A nanobody against the S-protein homolog of Liquidambar formosana

A tryptophan, set between a phenylalanine and a leucine in a loop, marked the site studied here on an S-protein homolog from Liquidambar formosana. The binder was a nanobody, numbered sequentially along its chain and not by an antibody scheme. All structures and binding changes were computed, and none was measured in the laboratory.

Target sequence: MGPWHGYVLFFLLALSLTQSSVTASIFRKKHHVFIENGLDNYTLQAHCKSKDDDLGLHAIPPKGLFQWHFYGNFWLTTLFFCNTWWHSGQRVFDVYDMRNRELCNYCNYADCHWRAANDGVYLYNYENSSYMKMYEWVK

Starting nanobody, the first running best: EVQLVESGGGLVQAGESLRLSCAASGSLAGADIAGWYRQPPGKQREGVAAISSDGIIKYAESVKGRFAISKANAKNTVYLQMNSLRPEDTAVYYCKVKLSGRFYWGQGTQVTVSS

Here is the predicted structure of the unmutated complex.
Amino acid sequence: MGPWHGYVLFFLLALSLTQSSVTASIFRKKHHVFIENGLDNYTLQAHCKSKDDDLGLHAIPPKGLFQWHFYGNFWLTTLFFCNTWWHSGQRVFDVYDMRNRELCNYCNYADCHWRAANDGVYLYNYENSSYMKMYEWVK
Amino acid sequence: EVQLVESGGGLVQAGESLRLSCAASGSLAGADIAGWYRQPPGKQREGVAAISSDGIIKYAESVKGRFAISKANAKNTVYLQMNSLRPEDTAVYYCKVKLSGRFYWGQGTQVTVSS
Repeated sequence: MGPWHGYVLFFLLALSLTQSSVTASIFRKKHHVFIENGLDNYTLQAHCKSKDDDLGLHAIPPKGLFQWHFYGNFWLTTLFFCNTWWHSGQRVFDVYDMRNRELCNYCNYADCHWRAANDGVYLYNYENSSYMKMYEWVK
Repeated sequence: EVQLVESGGGLVQAGESLRLSCAASGSLAGADIAGWYRQPPGKQREGVAAISSDGIIKYAESVKGRFAISKANAKNTVYLQMNSLRPEDTAVYYCKVKLSGRFYWGQGTQVTVSS
């Protein structure tokens, strides 16, 4: 038994353990939130938080996008909300809420894609592949 | 896509037991989390018991020592054994599973515990 056999066995064991870990990670999906600025030539301000994370203030330029991902908590109760505002309006709303079956249905239980428009805040509904107005702006 | 159907609810007297079942239309072996949640009348939905893919089990404090969750992968079923039931356990009980990055919910089963 030469040193080559020991090296190969150790390498295969290391690959097996690494591959197991990578395989588990690959099958565990992330959840995403997208905040798209569909306003006509206005910057959208967005300040988004959960209980444990403050994502900070983001100035989203016209046609811009702000996004993040997460895995959810053990109880599957993770909630993110955003304060959004621009020249002509403001709205605070939940952008992802694992306790909200209706919202999760629209997001295909995975990703929520929001679009700000001049007349309101829209959510992409994966069931019918279209945007729905969810909120009016508060002026 | 996985469908979940809860059963085993009903009307019982305080101190009695019930066993809830959540039958899945597909394999639960790869579920990140499988668990039971409940919504008491006029209150928000709350977690009751859950089991992770790692075998970690958590219970709500109000049910520890009285309820037991189990997962029978061979039967694609999650169980909730509920012992020493109290009127405050009255709720609609829901099964929830996270599998392949998606959540699945059952329609719920009513549990009513009378004094």

1. The first round changed binder alanine 50 to valine, lysine 96 to serine and arginine 102 to lysine. Ala50 had rested on target Phe74 and Trp75, Lys96 had hydrogen-bonded to the target backbone at Leu76 and Met98, and Arg102 had met target Asn108 and Tyr109. In simulations, the variant was predicted to bind less favorably than the running best. No reliable pose emerged, though serine was probably too short to reach that backbone.

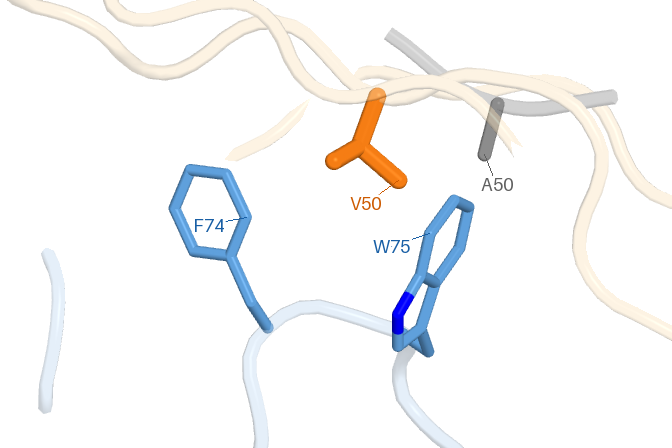
Alanine 50 to valine beside target Phe74 and Trp75, with the old side chain gray, the new one orange and target residues blue. Here and below, any dashes link polar atoms that lie close in one sampled model; the text goes by what most predictions agree on, which may be fewer bonds.

2. Binder aspartate 32, which lay against target Arg28 from CDR1, was mutated to glycine. The binder bearing this mutation was predicted to stick worse than the running best. Its placement was uncertain; removing the side chain may have cost a contact or loosened the loop.

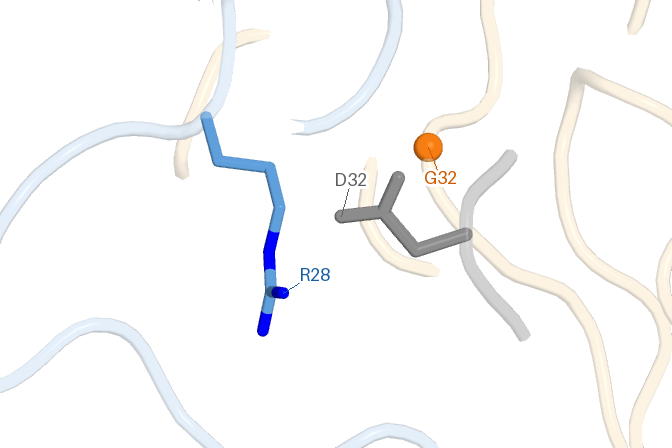
Aspartate 32 to glycine beside target Arg28.

3. Three binder mutations came together: isoleucine 33 to valine, alanine 50 to lysine and glycine 101 to tyrosine. Ile33 had touched target Phe74 and Leu76, Ala50 the Phe74–Trp75 pair, and Gly101 had only grazed the target near Lys29. With these made, predicted recognition deteriorated. No dependable pose showed why, but a long, charged lysine may have crowded the aromatic pair.

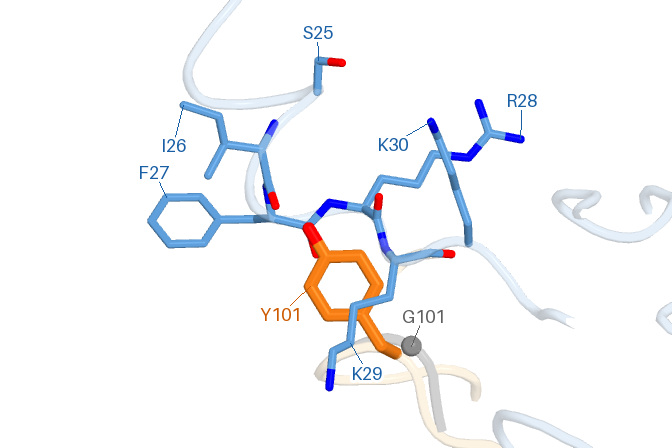
Glycine 101 to tyrosine, laid onto the earlier pose, near target Ser25 through Lys30.

4. This round changed binder serine 52 to asparagine, lysine 98 to leucine and glycine 101 to arginine. Ser52 had touched target Phe74, Lys98 had met target His31, Tyr71 and Leu76, and Gly101 had made only glancing contact. Computed binding went down, and the complex could not be placed with confidence. The new arginine may have been repelled by nearby target Lys29.

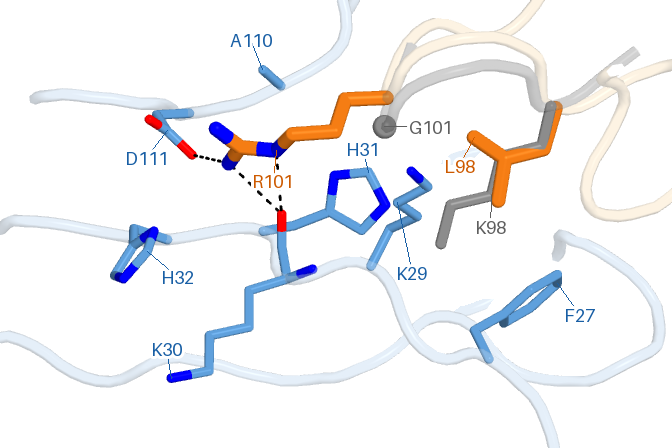
Glycine 101 to arginine and lysine 98 to leucine near target Phe27, Lys29, His31 and Asp111.

5. Binder lysine 96, the CDR3 residue bonded to the backbone of target Leu76 and Met98, became arginine. Put simply, the binder was predicted to stick about as before, and the running best stayed. Arg96 kept those bonds and reached the target Trp75 backbone too. As the pose shifted, binder Arg45 left the like-charged target Arg101 and bonded with target Arg99, while binder Ser52 lost target Phe74 and binder Lys98 lost its bond to target His31. Gains and losses apparently cancelled.

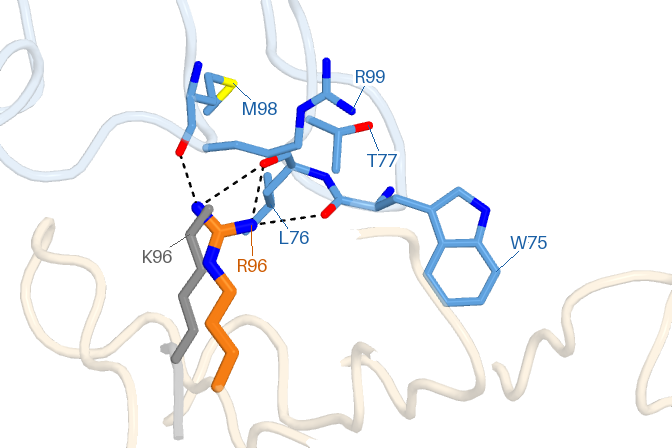
Lysine 96 to arginine among target Trp75, Leu76, Thr77, Met98 and Arg99.

6. The binder's mutations were alanine 50 to isoleucine, arginine 102 to glycine and phenylalanine 103 to leucine. Ala50 had faced the aromatic pair, Arg102 had hydrogen-bonded to target Asn108, and Phe103 had nestled among target His31, Leu76, Met98, Cys104 and Tyr109. The variant was computed to bind less favorably than the running best. It had no trustworthy pose, but trimming neighboring CDR3 side chains plausibly weakened the hold around target Tyr109.

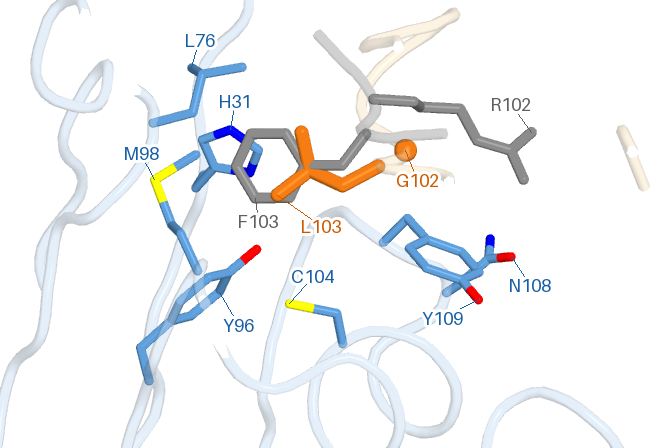
Phenylalanine 103 to leucine and arginine 102 to glycine near target Leu76, Met98, Asn108 and Tyr109.

7. Binder aspartate 32 went to tyrosine, serine 52 to aspartate and lysine 58 to threonine. Asp32 had touched target Arg28, Ser52 target Phe74, and Lys58 both Phe74 and Trp75. This binder was expected to stick worse than the running best. Its position was unresolved; threonine perhaps covered the rings less well than lysine's long hydrocarbon stem.

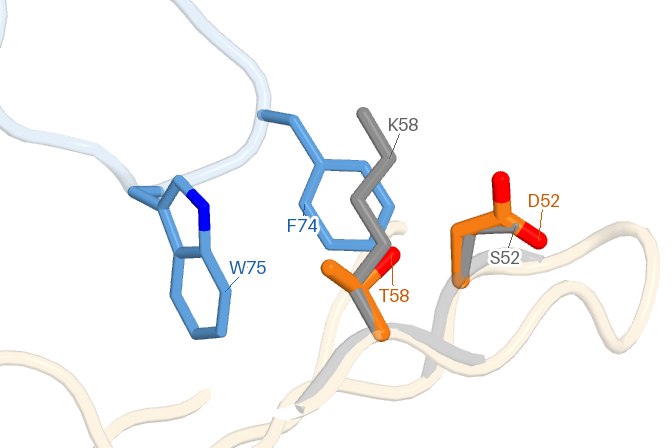
Lysine 58 to threonine and serine 52 to aspartate, laid onto the earlier pose, beside target Phe74 and Trp75.

8. Next came binder alanine 50 to arginine, serine 52 to leucine and phenylalanine 103 to isoleucine. The first two residues had bordered target Phe74, and the third had filled the hollow between target Leu76 and Tyr109. Modelled recognition deteriorated, leaving no credible pose. Added bulk in CDR2 or the missing CDR3 ring could have been responsible.

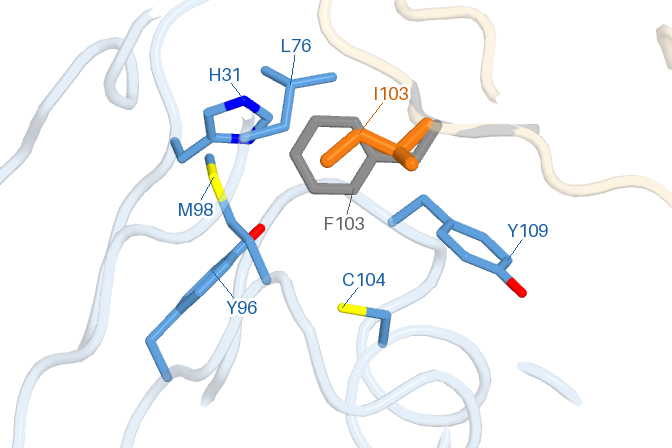
Phenylalanine 103 to isoleucine, laid onto the earlier pose, among target His31, Leu76, Met98, Cys104 and Tyr109.

9. Binder serine 52, next to target Phe74, was mutated to valine alone. Predicted binding went down, without a settled pose. Since asparagine, aspartate and leucine had also appeared in losing variants, the position seemed to have little room for anything larger than serine.

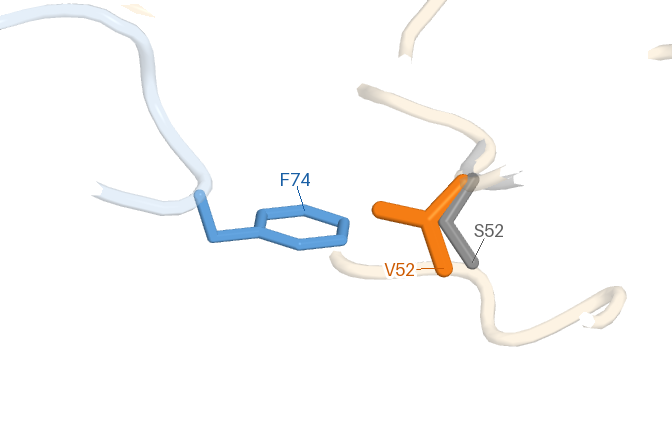
Serine 52 to valine, laid onto the earlier pose, beside target Phe74.

10. This round combined binder alanine 50 to isoleucine, lysine 96 to alanine and glycine 101 to glutamine. Ala50 had touched the aromatic pair, Lys96 the target backbone, and Gly101 very little. In short, the binder was predicted to stick less tightly. The model offered no firm placement, but an alanine side chain could not have supplied lysine's hydrogen bonds.

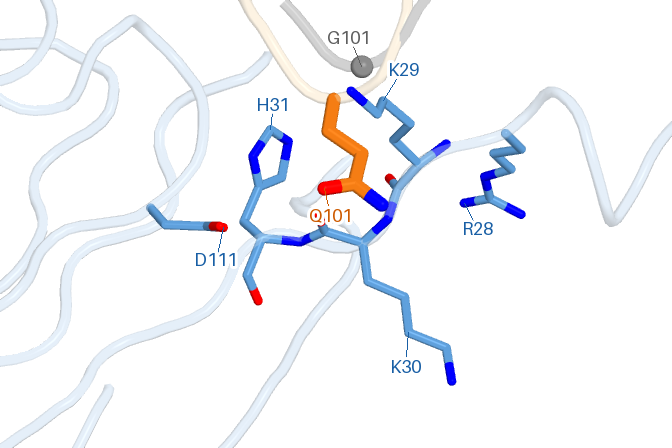
Glycine 101 to glutamine, laid onto the earlier pose, near target Arg28 through His31 and Asp111.

11. Binder isoleucine 33 became methionine, lysine 58 tyrosine and lysine 96 phenylalanine. All had contacted the target stretch from Phe74 to Leu76. In simulations, the variant was predicted to bind less favorably than the running best and found no convincing pose. Phenylalanine, like alanine, lacked a side-chain donor for the target backbone, which may have contributed.

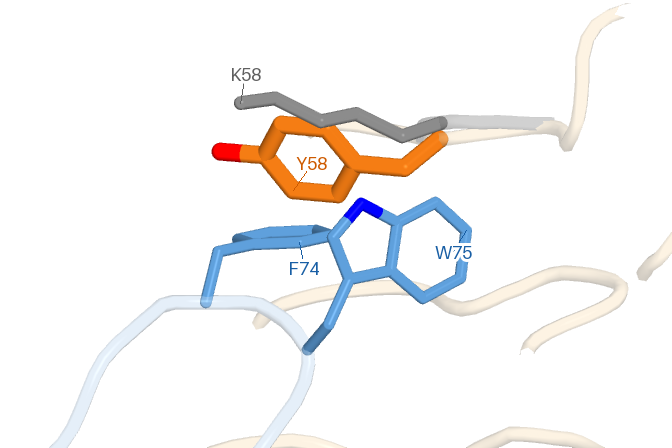
Lysine 58 to tyrosine, laid onto the earlier pose, beside target Phe74 and Trp75.

12. The binder received aspartate 32 to glutamine, isoleucine 33 to leucine and lysine 96 to arginine. These residues had met, respectively, target Arg28, target Phe74 and Leu76, and the target backbone. The binder bearing them was predicted to stick far better and became the running best. Gln32 brushed target Phe27, Leu33 kept isoleucine's partners, and the pose shifted with the same gains and losses as in round 5, plus a salt bridge from binder Glu1 to target Arg101. Arginine alone had changed little, so the gain presumably needed one or both CDR1 mutations, perhaps in concert with it.

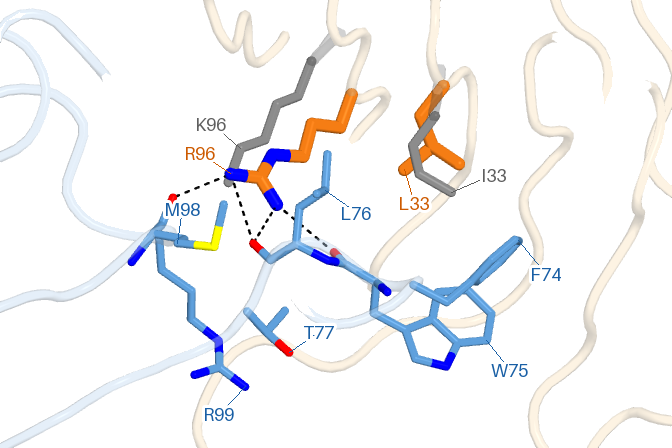
Lysine 96 to arginine and isoleucine 33 to leucine near target Phe74 through Thr77, Met98 and Arg99.

13. Binder lysine 98, by then only resting on target Leu76, was mutated to alanine. Predicted recognition improved, and the mutation was carried forward. Ala98 scarcely reached Leu76, and the Glu1 salt bridge went. However, binder Leu33 gained target Trp75, binder Ile56 gained target Phe74, and the binder Gly101 backbone bonded to target Lys29. Removing a long, charged side chain may have let the loops settle closer.

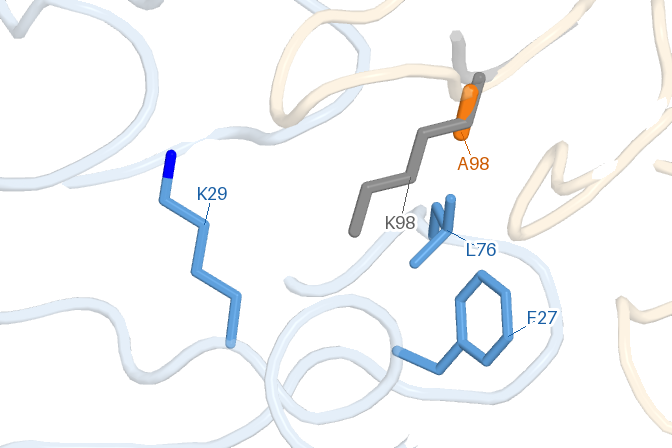
Lysine 98 to alanine near target Phe27, Lys29 and Leu76.

14. This round changed binder leucine 33 to alanine, alanine 98 to leucine and glycine 101 to arginine. Leu33 had spanned target Phe74 through Leu76, Ala98 had grazed Leu76, and Gly101 had bonded to target Lys29. Computed binding went down sharply, and the variant was dropped. Ala33 touched only target Phe27, Leu98 added little, and Arg101 sat near the positive target Lys29. Lost hydrophobic cover and charge repulsion were both plausible causes.

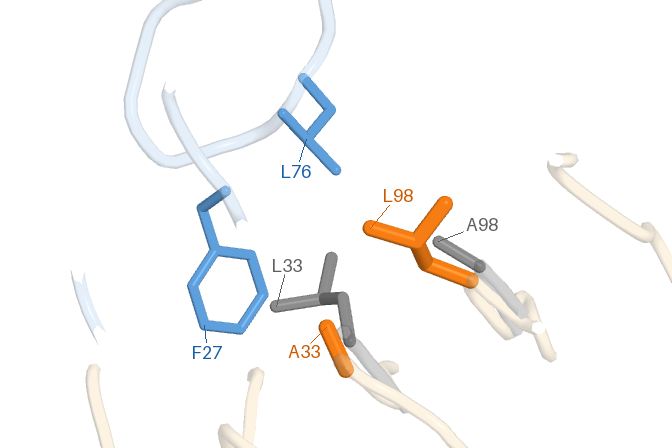
Leucine 33 to alanine and alanine 98 to leucine near target Phe27 and Leu76, with the old binder laid onto the new pose.

15. Binder glycine 30 went to asparagine, alanine 34 to valine and isoleucine 56 to methionine. Only Ile56 had held a steady contact, with target Phe74. Put simply, the binder was predicted to stick more tightly, and it became the running best. Asn30 and Val34 made no lasting contact, and Met56 only skimmed Phe74. Binder Tyr37 gained target Thr77, but several contacts lapsed, including Leu33 with target Trp75 and Gly101 with target Lys29. The contacts did not explain the gain.

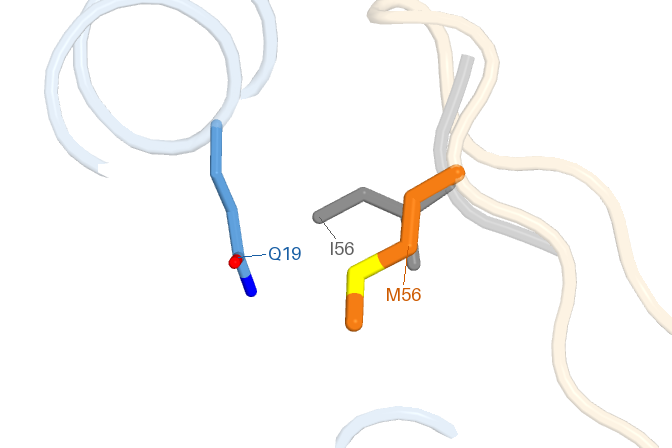
Isoleucine 56 to methionine with target Gln19, the old binder laid onto the new pose.

16. Binder phenylalanine 103, lodged among target Ile26, Leu76, Met98, Cys104 and Tyr109, was mutated to leucine. The variant was expected to bind less favorably than the running best and was not kept. Leu103 retained only Tyr109, while binder Gln32 lost target Ile26 and binder Tyr37 lost target Thr77. The broad ring apparently spanned a hollow that an aliphatic side chain could not fill, consistent with rounds 6 and 8.

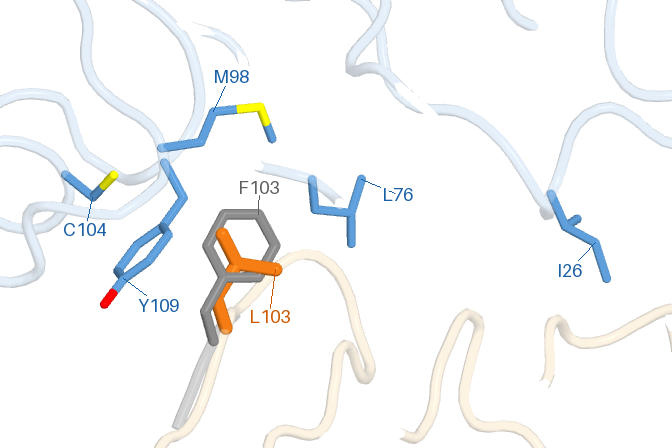
Phenylalanine 103 to leucine among target Ile26, Leu76, Met98, Cys104 and Tyr109.

The best design overall came from round 15, with a confidently modelled interface and far better predicted binding than the start. It carried Asn30, Gln32, Leu33, Val34, Met56, Arg96 and Ala98.

Final nanobody: EVQLVESGGGLVQAGESLRLSCAASGSLANAQLVGWYRQPPGKQREGVAAISSDGMIKYAESVKGRFAISKANAKNTVYLQMNSLRPEDTAVYYCRVALSGRFYWGQGTQVTVSS

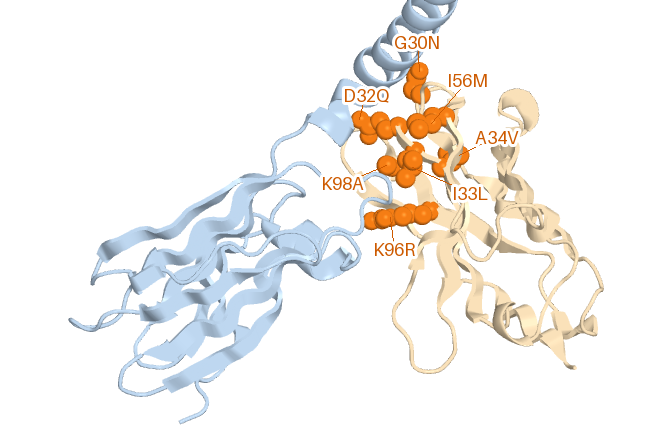
The final complex, target pale blue and binder pale orange, with side chains that differ from the start as orange spheres.

The predictions favored a binder that covered the target's Phe74–Trp75–Leu76 loop with hydrophobic surface, supplied by Leu33, Tyr37, a small Ala50 and the stem of Lys58. They favored a long hydrogen-bond donor at binder position 96 for the target backbone, and an aromatic ring at 103 for the hollow beside target Tyr109. At the rim, binder Arg102 bonded to target Asn108, and binder Glu1 paired with target Arg101.

Single mutations argued against glycine at binder position 32, valine at 52 and leucine at 103, and preferred alanine to lysine at 98 once the pose had shifted. More tentatively, because they were tested only in combinations, the predictions disfavored larger residues at 50, loss of the long donor at 96, and bulk or positive charge at 101, facing target Lys29.